User: How does this nanobody sit on its target, a BrnT family toxin from Actinomycetes?

Target: MGFEWPDWAIAHLVGVEPSEVRQVLAASRRWPRPAFDGQVAVLTVWGRTTAGRPLIVVTRQRDDWTWVIIGARALRAEELAQFEEWESGNTA

Starting nanobody: QLQLVESGGGLVQAGGSMRLSCAASGSIINYAMGWHRQAPGKQRELVAAIYSGITIYDDSVKGRFTISRDNTKNTVYLQMNSLKVEDTAVYYCARIVSILTGTNYWGQGTQVTVSS

Co-folded model of the target and the binder:
């Protein structure tokens, strides 16, 4: 499973470094959540960087083996509350 | 400007069915539309979404709920079958926007209460 980084996706990293995105996507503990980003069906990945920073990474499947990074940002307050609830249910 | 008005909620016994409707004040044809729900003390969560024949469902409702839309009536529906007590929530209609830069437009919500 590979991730493709189109040049335009870097412009959609909102206050987030590419290394932070890689950390979230490589983490053992990730929360994949299907969604729409506007008109496009996407898979969002909620997770923490190595430093513990909670992010949402937006990806889209291009083919059976390739996922395209669309963008990323830090979780908003409402999203963080959902994510922390998910984390507590999975820490046992 | 845009108004989303949910209807069809109420009290229903577990195992029952209910259909929610969402009337939009403007055209929805170019937008992904969704249903979210918020149980007491919980955060609002996605239930289902639809655009251009593609549907997305939360795992907890797959096989029981069906989202649909009628673009000529600017209306979105949620057919809920095999209802469970844990489906009790306020259900919100949404016009879905960019995850990275925007926030959804929300209706006022309709209460669904599932009794055992």
């Amino acid at each position: 499973m590979g991730f493709e980084w189109p040049d335009w996706a870097i412009a959609h990293l909102v206050g987030v470094e590419p290394s932070e995105v890689r950390q979230v996507l490589a983490a053992s503990r990730r929360w994949p959540r299907p969604a729409f980003d506007g008109q496009v069906a996407v898979l969002t990945v909620w997770g923490r960087t190595t430093a513990g920073r909670p992010l949402i990474v937006v990806t889209r499947q291009r083919d059976d083996w390739t996922w395209v990074i669309i963008g990323a940002r830090a979780l908003r307050a409402e999203e963080l509350a959902q994510f922390e609830e998910w984390e507590s249910g999975n820490t046992a | 400007q845009l108004q989303l008005v949910e209807s069809g909620g109420g009290l229903v016994q577990a195992g029952g069915s209910m259909r929610l409707s969402c009337a939009a004040s403007g055209s929805i044809i170019n937008y992904a539309m969704g249903w979210h729900r918020q149980a007491p003390g919980k955060q609002r969560e996605l239930v289902a979404a639809i655009y251009s024949g593609i549907t997305i469902y939360d795992d907890s409702v797959k096989g029981r709920f069906t989202i649909s839309r009628d673009n000529t009536k600017n209306t979105v529906y949620l057919q809920m079958n095999s209802l469970k007590v844990e489906d009790t929530a306020v259900y919100y209609c949404a016009r879905i926007v960019s995850i990275l830069t925007g926030t959804n437009y929300w209706g006022q919500g309709t209460q669904v209460t599932v009794s055992s």

Expert: Every structure and binding outcome here is computed, not measured. Numbering runs sequentially along each chain.

Binder Ala32, Ala49, Tyr51, Ile54, Ile56, Ile96 and Ile99 surround target Phe36. In the CDR3 loop, Ile99 and Leu100 rest against target Val58, while the backbone hydrogen-bonds to target Asp37, Gly38, Arg73 and Arg76. The nanobody's framework meets the target helix bearing Gln82 and Glu85.

User: What does the binder replacement p.Leu100Val do?

Expert: Predicted binding is greatly reduced. Leucine touches target His12, Val58, Gly71 and Ala72, of which valine keeps only Val58. Val100 and its neighbor Ile99 gain other contacts, but these apparently cannot make up for the shorter reach.

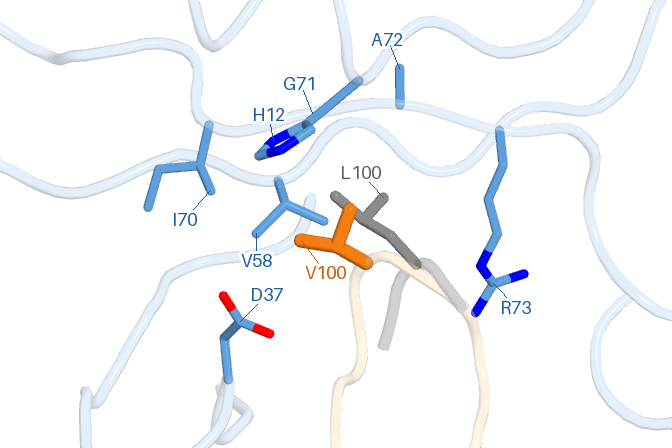
Binder p.Leu100Val, old side chain gray and new orange, with target His12, Val58, Gly71 and Ala72 in blue. In every panel, a dashed line is a polar contact in that particular model; the discussion ignores those that don't recur across predictions.

User: And p.Ser98Asn/p.Leu100Trp?

Expert: Predicted affinity decreases. Position 98 loses its hydrogen bond to target Asp37. Tryptophan bonds to target Asp37 and Arg76, but binder Ile99 leaves target Phe36 and binder Gly102 loses its backbone bond. The bulky ring may shift the loop.

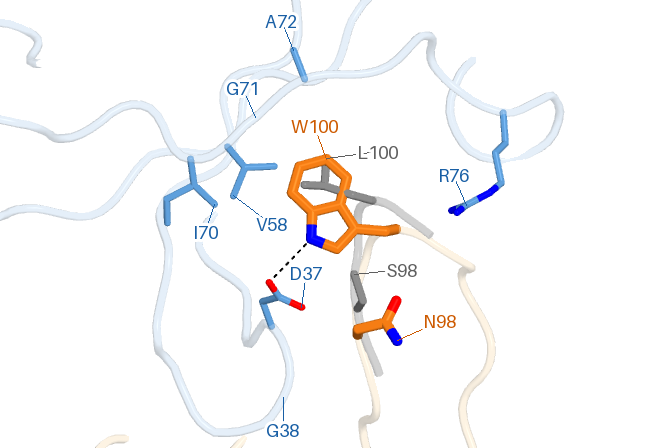
Binder p.Ser98Asn/p.Leu100Trp with target Asp37, Val58 and Arg76.

User: How about p.Tyr51Phe/p.Gly53Thr/p.Thr101Asp?

Expert: It scores below the parent, still the starting design. Phenylalanine keeps the packing but lacks the hydroxyl that bonds to target Gln39, and binder Arg44 loses its bond to target Gln82. Positions 53 and 101 make little or no contact, though they could share responsibility.

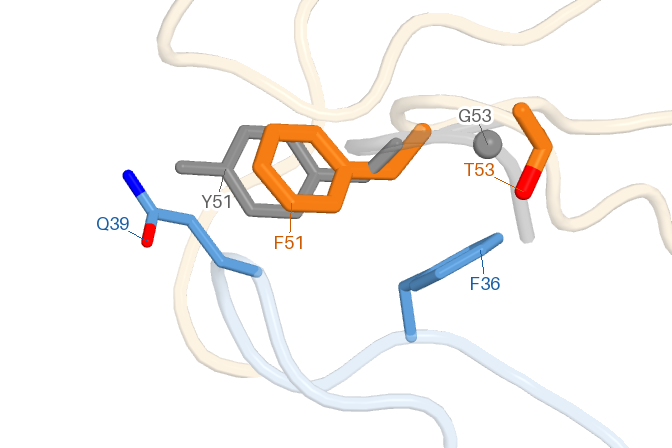
Binder p.Tyr51Phe/p.Gly53Thr with target Phe36 and Gln39.

User: What happens with p.Val97Ala?

Expert: Predicted binding is improved, and this variant becomes the parent. Both residues make the same backbone-to-backbone hydrogen bond with target Gly38, so the contacts don't explain the gain.

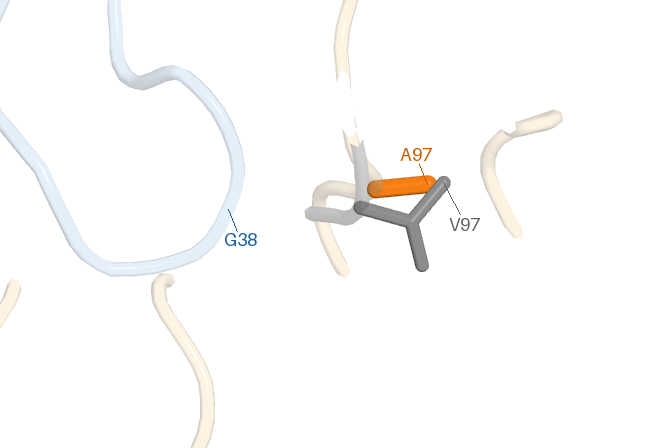
Binder p.Val97Ala beside target Gly38.

User: And p.Ala32Gly/p.Ile99Tyr?

Expert: Predicted affinity decreases sharply, and no reliable binding arrangement emerges. In the parent, both positions touch target Phe36. Glycine removes a methyl group there, and tyrosine may be too large for isoleucine's space beside target Val58.

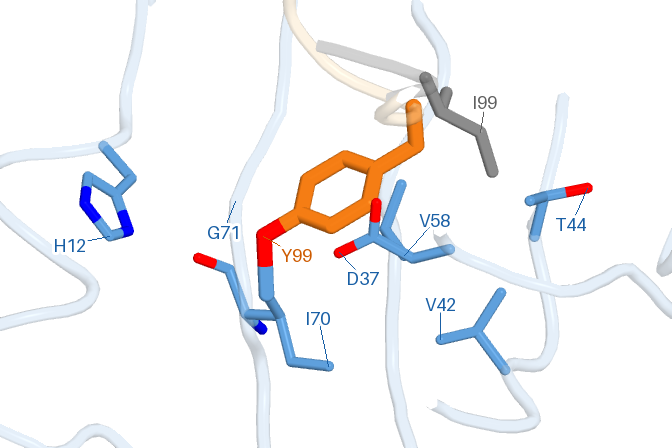
Binder p.Ile99Tyr with target Asp37, Val42 and Val58.

User: How does p.Ile50His/p.Thr103Tyr fare?

Expert: It scores above the parent, and both replacements carry forward. Tyr103 lies against target Arg76, whereas threonine has no lasting contact. Aromatic rings pair well with arginine's flat, charged group, a plausible source of the gain. Position 50 only grazes target Phe36 either way, but neither replacement is tested alone.

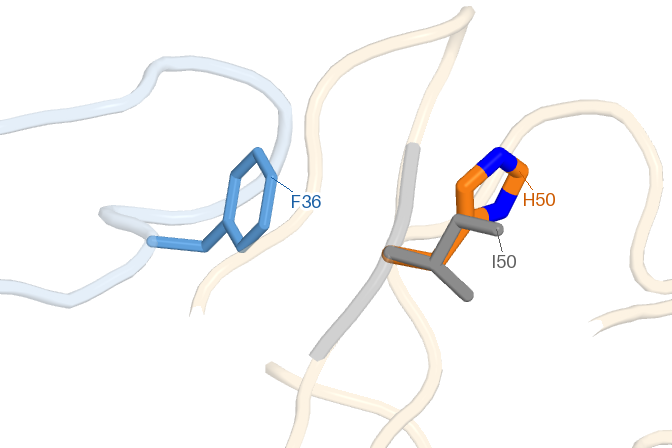
Binder p.Ile50His near target Phe36.

User: What about p.Ser52Asp?

Expert: Predicted binding is essentially unchanged, so the parent keeps serine. Neither residue consistently touches the target, which probably explains why the charge is tolerated.

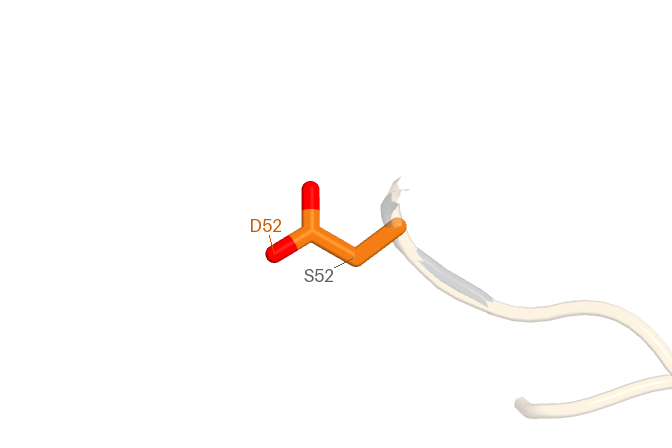
Binder p.Ser52Asp, with no target residue close enough to draw.

User: And p.Ile96Trp/p.Leu100Arg/p.Gly102Trp?

Expert: This variant scores far below the parent and cannot be placed with confidence. It enlarges residues facing target Phe36, Val58 and Arg76, and puts a charge where leucine makes nonpolar contacts. Crowding and charge burial are both possible causes.

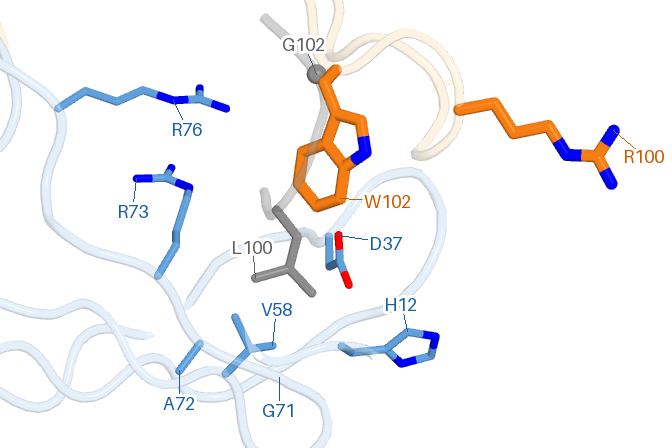
Binder p.Leu100Arg/p.Gly102Trp overlaid on the parent's pose, with target Val58, Ala72 and Arg76.

User: What does p.Asn30Thr/p.Ile54Phe/p.Ile96Tyr do?

Expert: Predicted affinity increases, making this the parent. The partners stay the same: Thr30 bonds through its backbone to target Gln39, Phe54 touches target Phe36 and Ala41, and Tyr96 touches target Phe36. Binder Ser98 loses its bond to target Asp37. The new rings may enclose the target's phenylalanine more fully, but no single replacement can be credited.

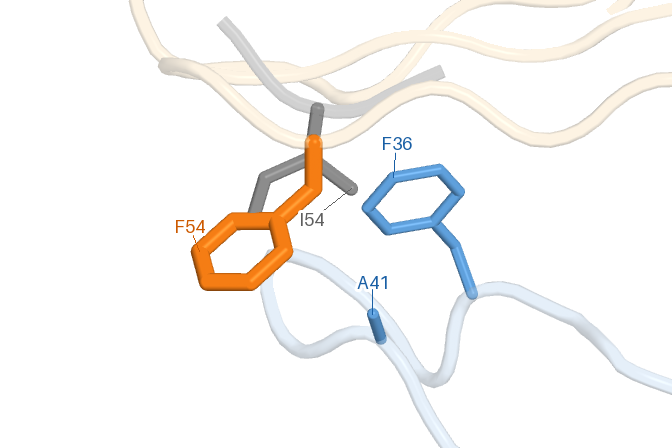
Binder p.Ile54Phe with target Phe36 and Ala41.

User: How about p.Ala49Tyr/p.Tyr96Phe/p.Gly102Arg?

Expert: Predicted binding is strongly reduced, with no trustworthy model of the complex. The parent's small Ala49 and Gly102 sit against target Phe36 and Arg76, respectively. Larger residues may not fit, and the new arginine could repel the target's.

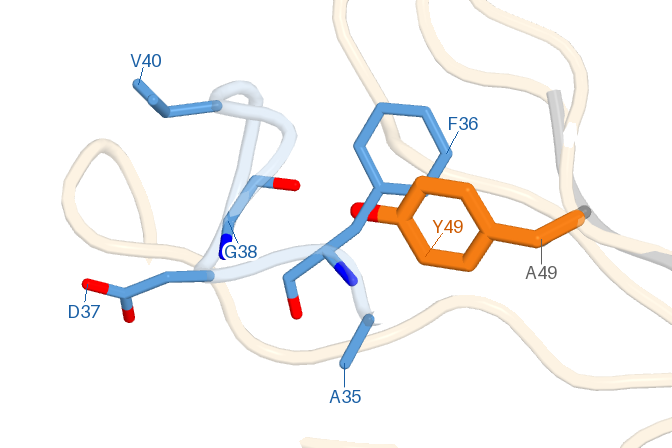
Binder p.Ala49Tyr overlaid on the parent's pose, with target Ala35, Phe36 and Asp37.

User: And p.Gly102Tyr?

Expert: It scores far below the parent, and its placement is uncertain. Glycine's backbone bond to target Arg76 may depend on a close approach or loop shape that a large side chain prevents.

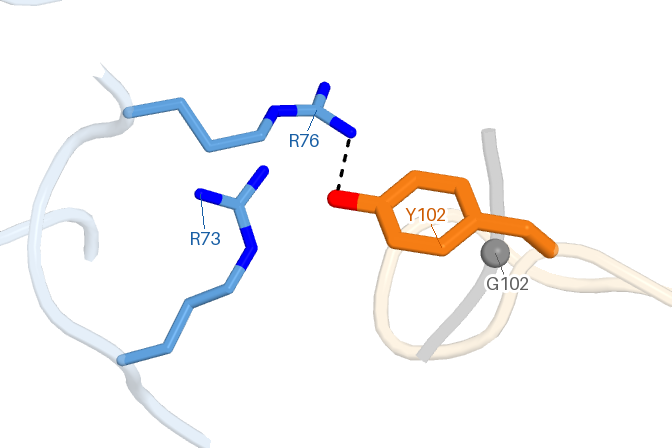
Binder p.Gly102Tyr with target Arg73 and Arg76.

User: What comes of p.Ala49Phe/p.Phe54Leu/p.Tyr103Trp?

Expert: Predicted affinity decreases steeply, leaving no dependable structure. Around target Phe36, position 49 again gains bulk while 54 loses its ring, and the ring facing target Arg76 grows. Crowding at 49 would fit both variants there, though neither isolates it.

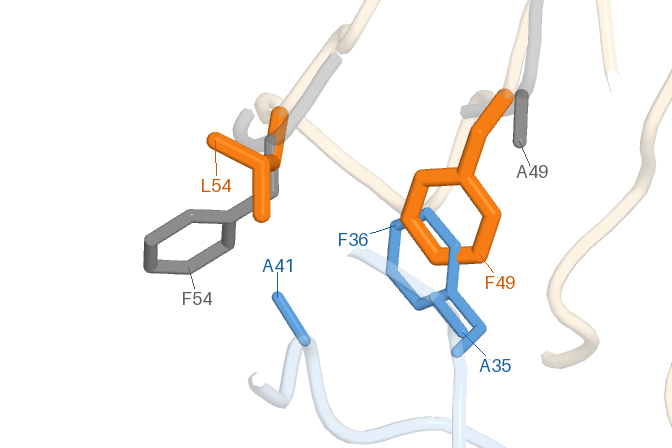
Binder p.Ala49Phe/p.Phe54Leu overlaid on the parent's pose, with target Ala35, Phe36 and Ala41.

User: And p.Thr30Asp/p.His50Ile/p.Tyr103Ile?

Expert: Predicted binding is greatly reduced, and the new contacts cannot be assigned. The variant removes the ring against target Arg76, adds a charge near target Gln39 and restores Ile50. Losing the ring may matter, but the effects cannot be separated.

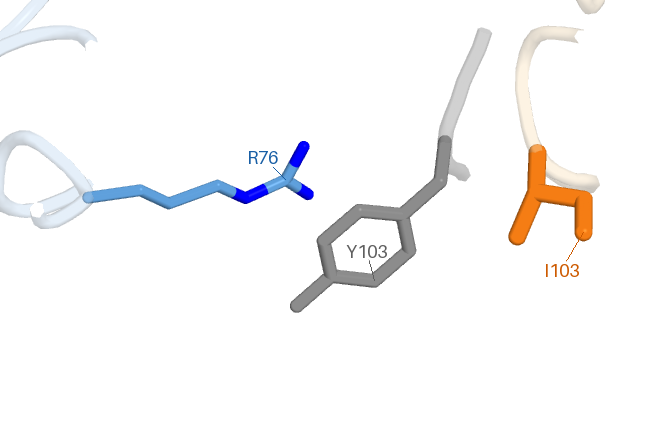
Binder p.Tyr103Ile overlaid on the parent's pose, with target Arg76.

User: How does p.Ile99Leu compare?

Expert: It scores below the parent. Leucine still touches target Phe36, Asp37 and Val58 and keeps both backbone bonds, so the contacts offer no explanation. Isoleucine's branching nearer the backbone may simply fit better.

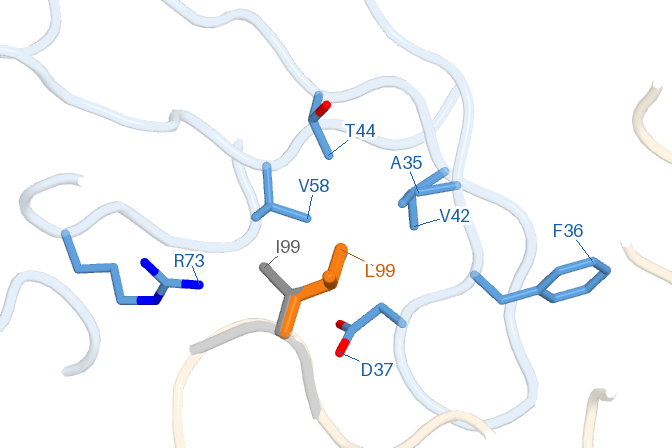
Binder p.Ile99Leu with target Phe36, Asp37, Val58 and Arg73.

User: What about p.His50Ile/p.Tyr51Gly/p.Ala97Val?

Expert: Predicted affinity decreases greatly, with no convincing placement. Glycine removes the ring lying against target Phe36 and Gln39, while the other replacements undo earlier ones, including the individually favorable Ala97. Several losses may add up.

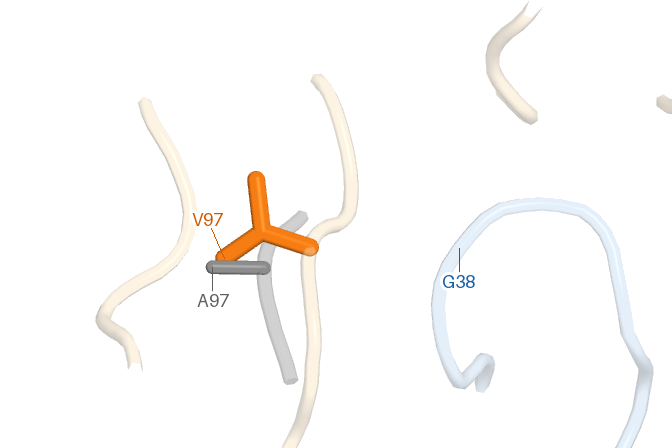
Binder p.Ala97Val beside target Gly38.

User: And p.Tyr51His/p.Tyr96Leu?

Expert: This pair scores far below the parent. Both positions keep their partners, including target Phe36, and binder Ser98 regains its bond to target Asp37. The contacts leave the drop unexplained, though smaller side chains may cover the target's ring less well.

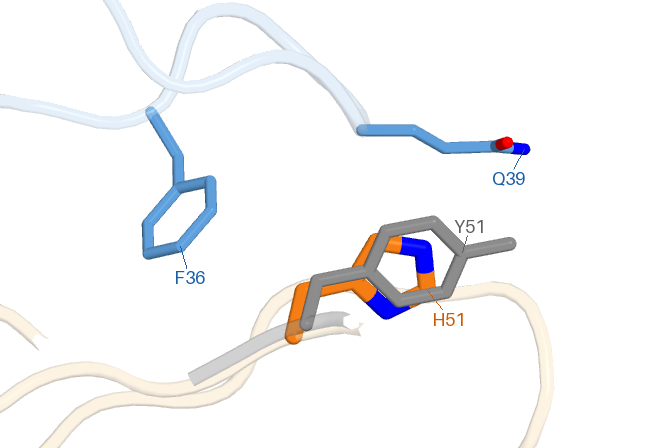
Binder p.Tyr51His with target Phe36 and Gln39.

User: What does p.Ile99Thr do?

Expert: Predicted binding is sharply reduced, and the modeled complex is unreliable. Threonine branches like isoleucine but is shorter and polar, probably a poor match for target Phe36 and Val58.

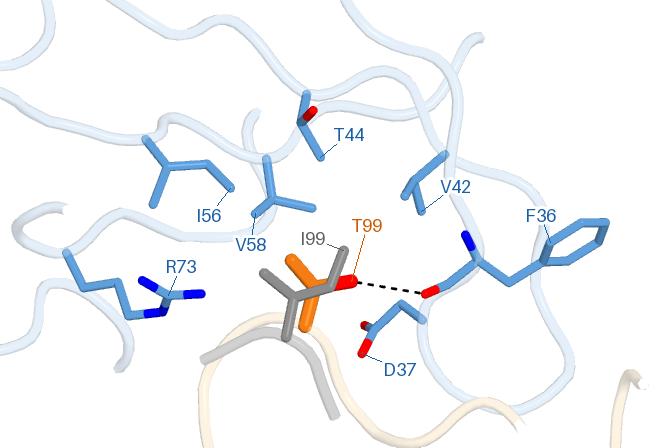
Binder p.Ile99Thr with target Phe36, Val42 and Val58.

User: And p.Tyr51Leu/p.Ile99Leu/p.Leu100His?

Expert: It scores far below the parent, without a clear binding arrangement. Leu99 is already unfavorable alone. Removing a ring beside target Phe36 and bringing polar histidine toward target Val58 may compound that.

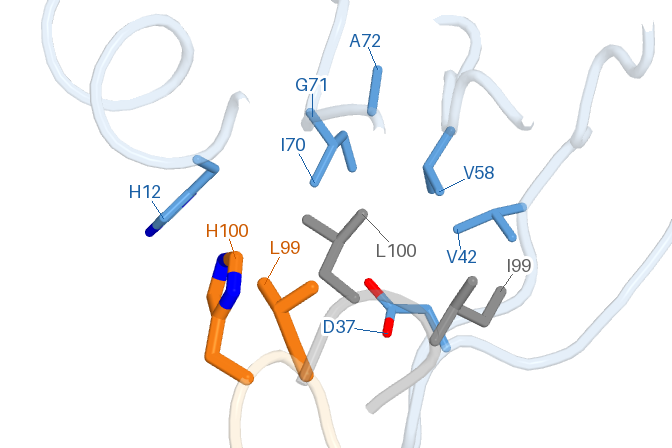
Binder p.Ile99Leu/p.Leu100His overlaid on the parent's pose, with target His12, Val58 and Gly71.

User: Which design is best overall?

Expert: The one carrying p.Asn30Thr/p.Ile50His/p.Ile54Phe/p.Ile96Tyr/p.Val97Ala/p.Thr103Tyr. It scores far above the start and has a confidently predicted interface.

Final nanobody: QLQLVESGGGLVQAGGSMRLSCAASGSIITYAMGWHRQAPGKQRELVAAHYSGFTIYDDSVKGRFTISRDNTKNTVYLQMNSLKVEDTAVYYCARYASILTGYNYWGQGTQVTVSS

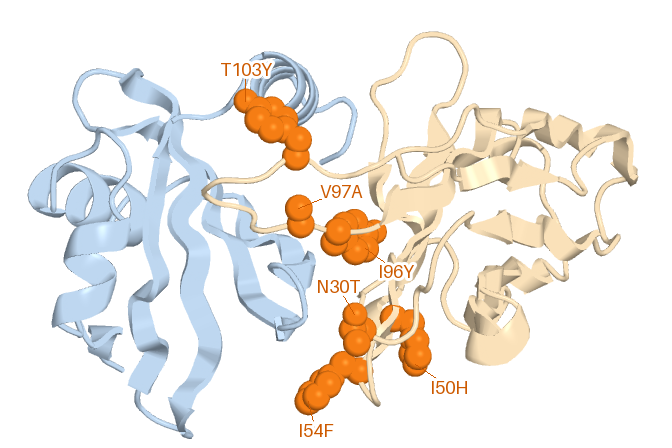
The final complex, target pale blue and binder pale orange, with side chains that differ from the start as orange spheres.

User: What does this target want from a binder?

Expert: The predictions favor a snug enclosure of target Phe36, with aromatic binder residues at 51, 54 and 96, alanines at 32 and 49, and Ile56 alongside. That preference rests on contacts and combined replacements. Single replacements support Ile99 and Leu100 as nonpolar anchors against target Val58, and small Ala97 and Gly102 where the backbone bonds to target Gly38 and Arg76. Binder Tyr103, introduced together with His50, adds a ring against that arginine.

The predictions disfavor bulk at binder position 102 and probably 49, shrinking the aromatic residues, and changing the size, branching or polarity of the anchors.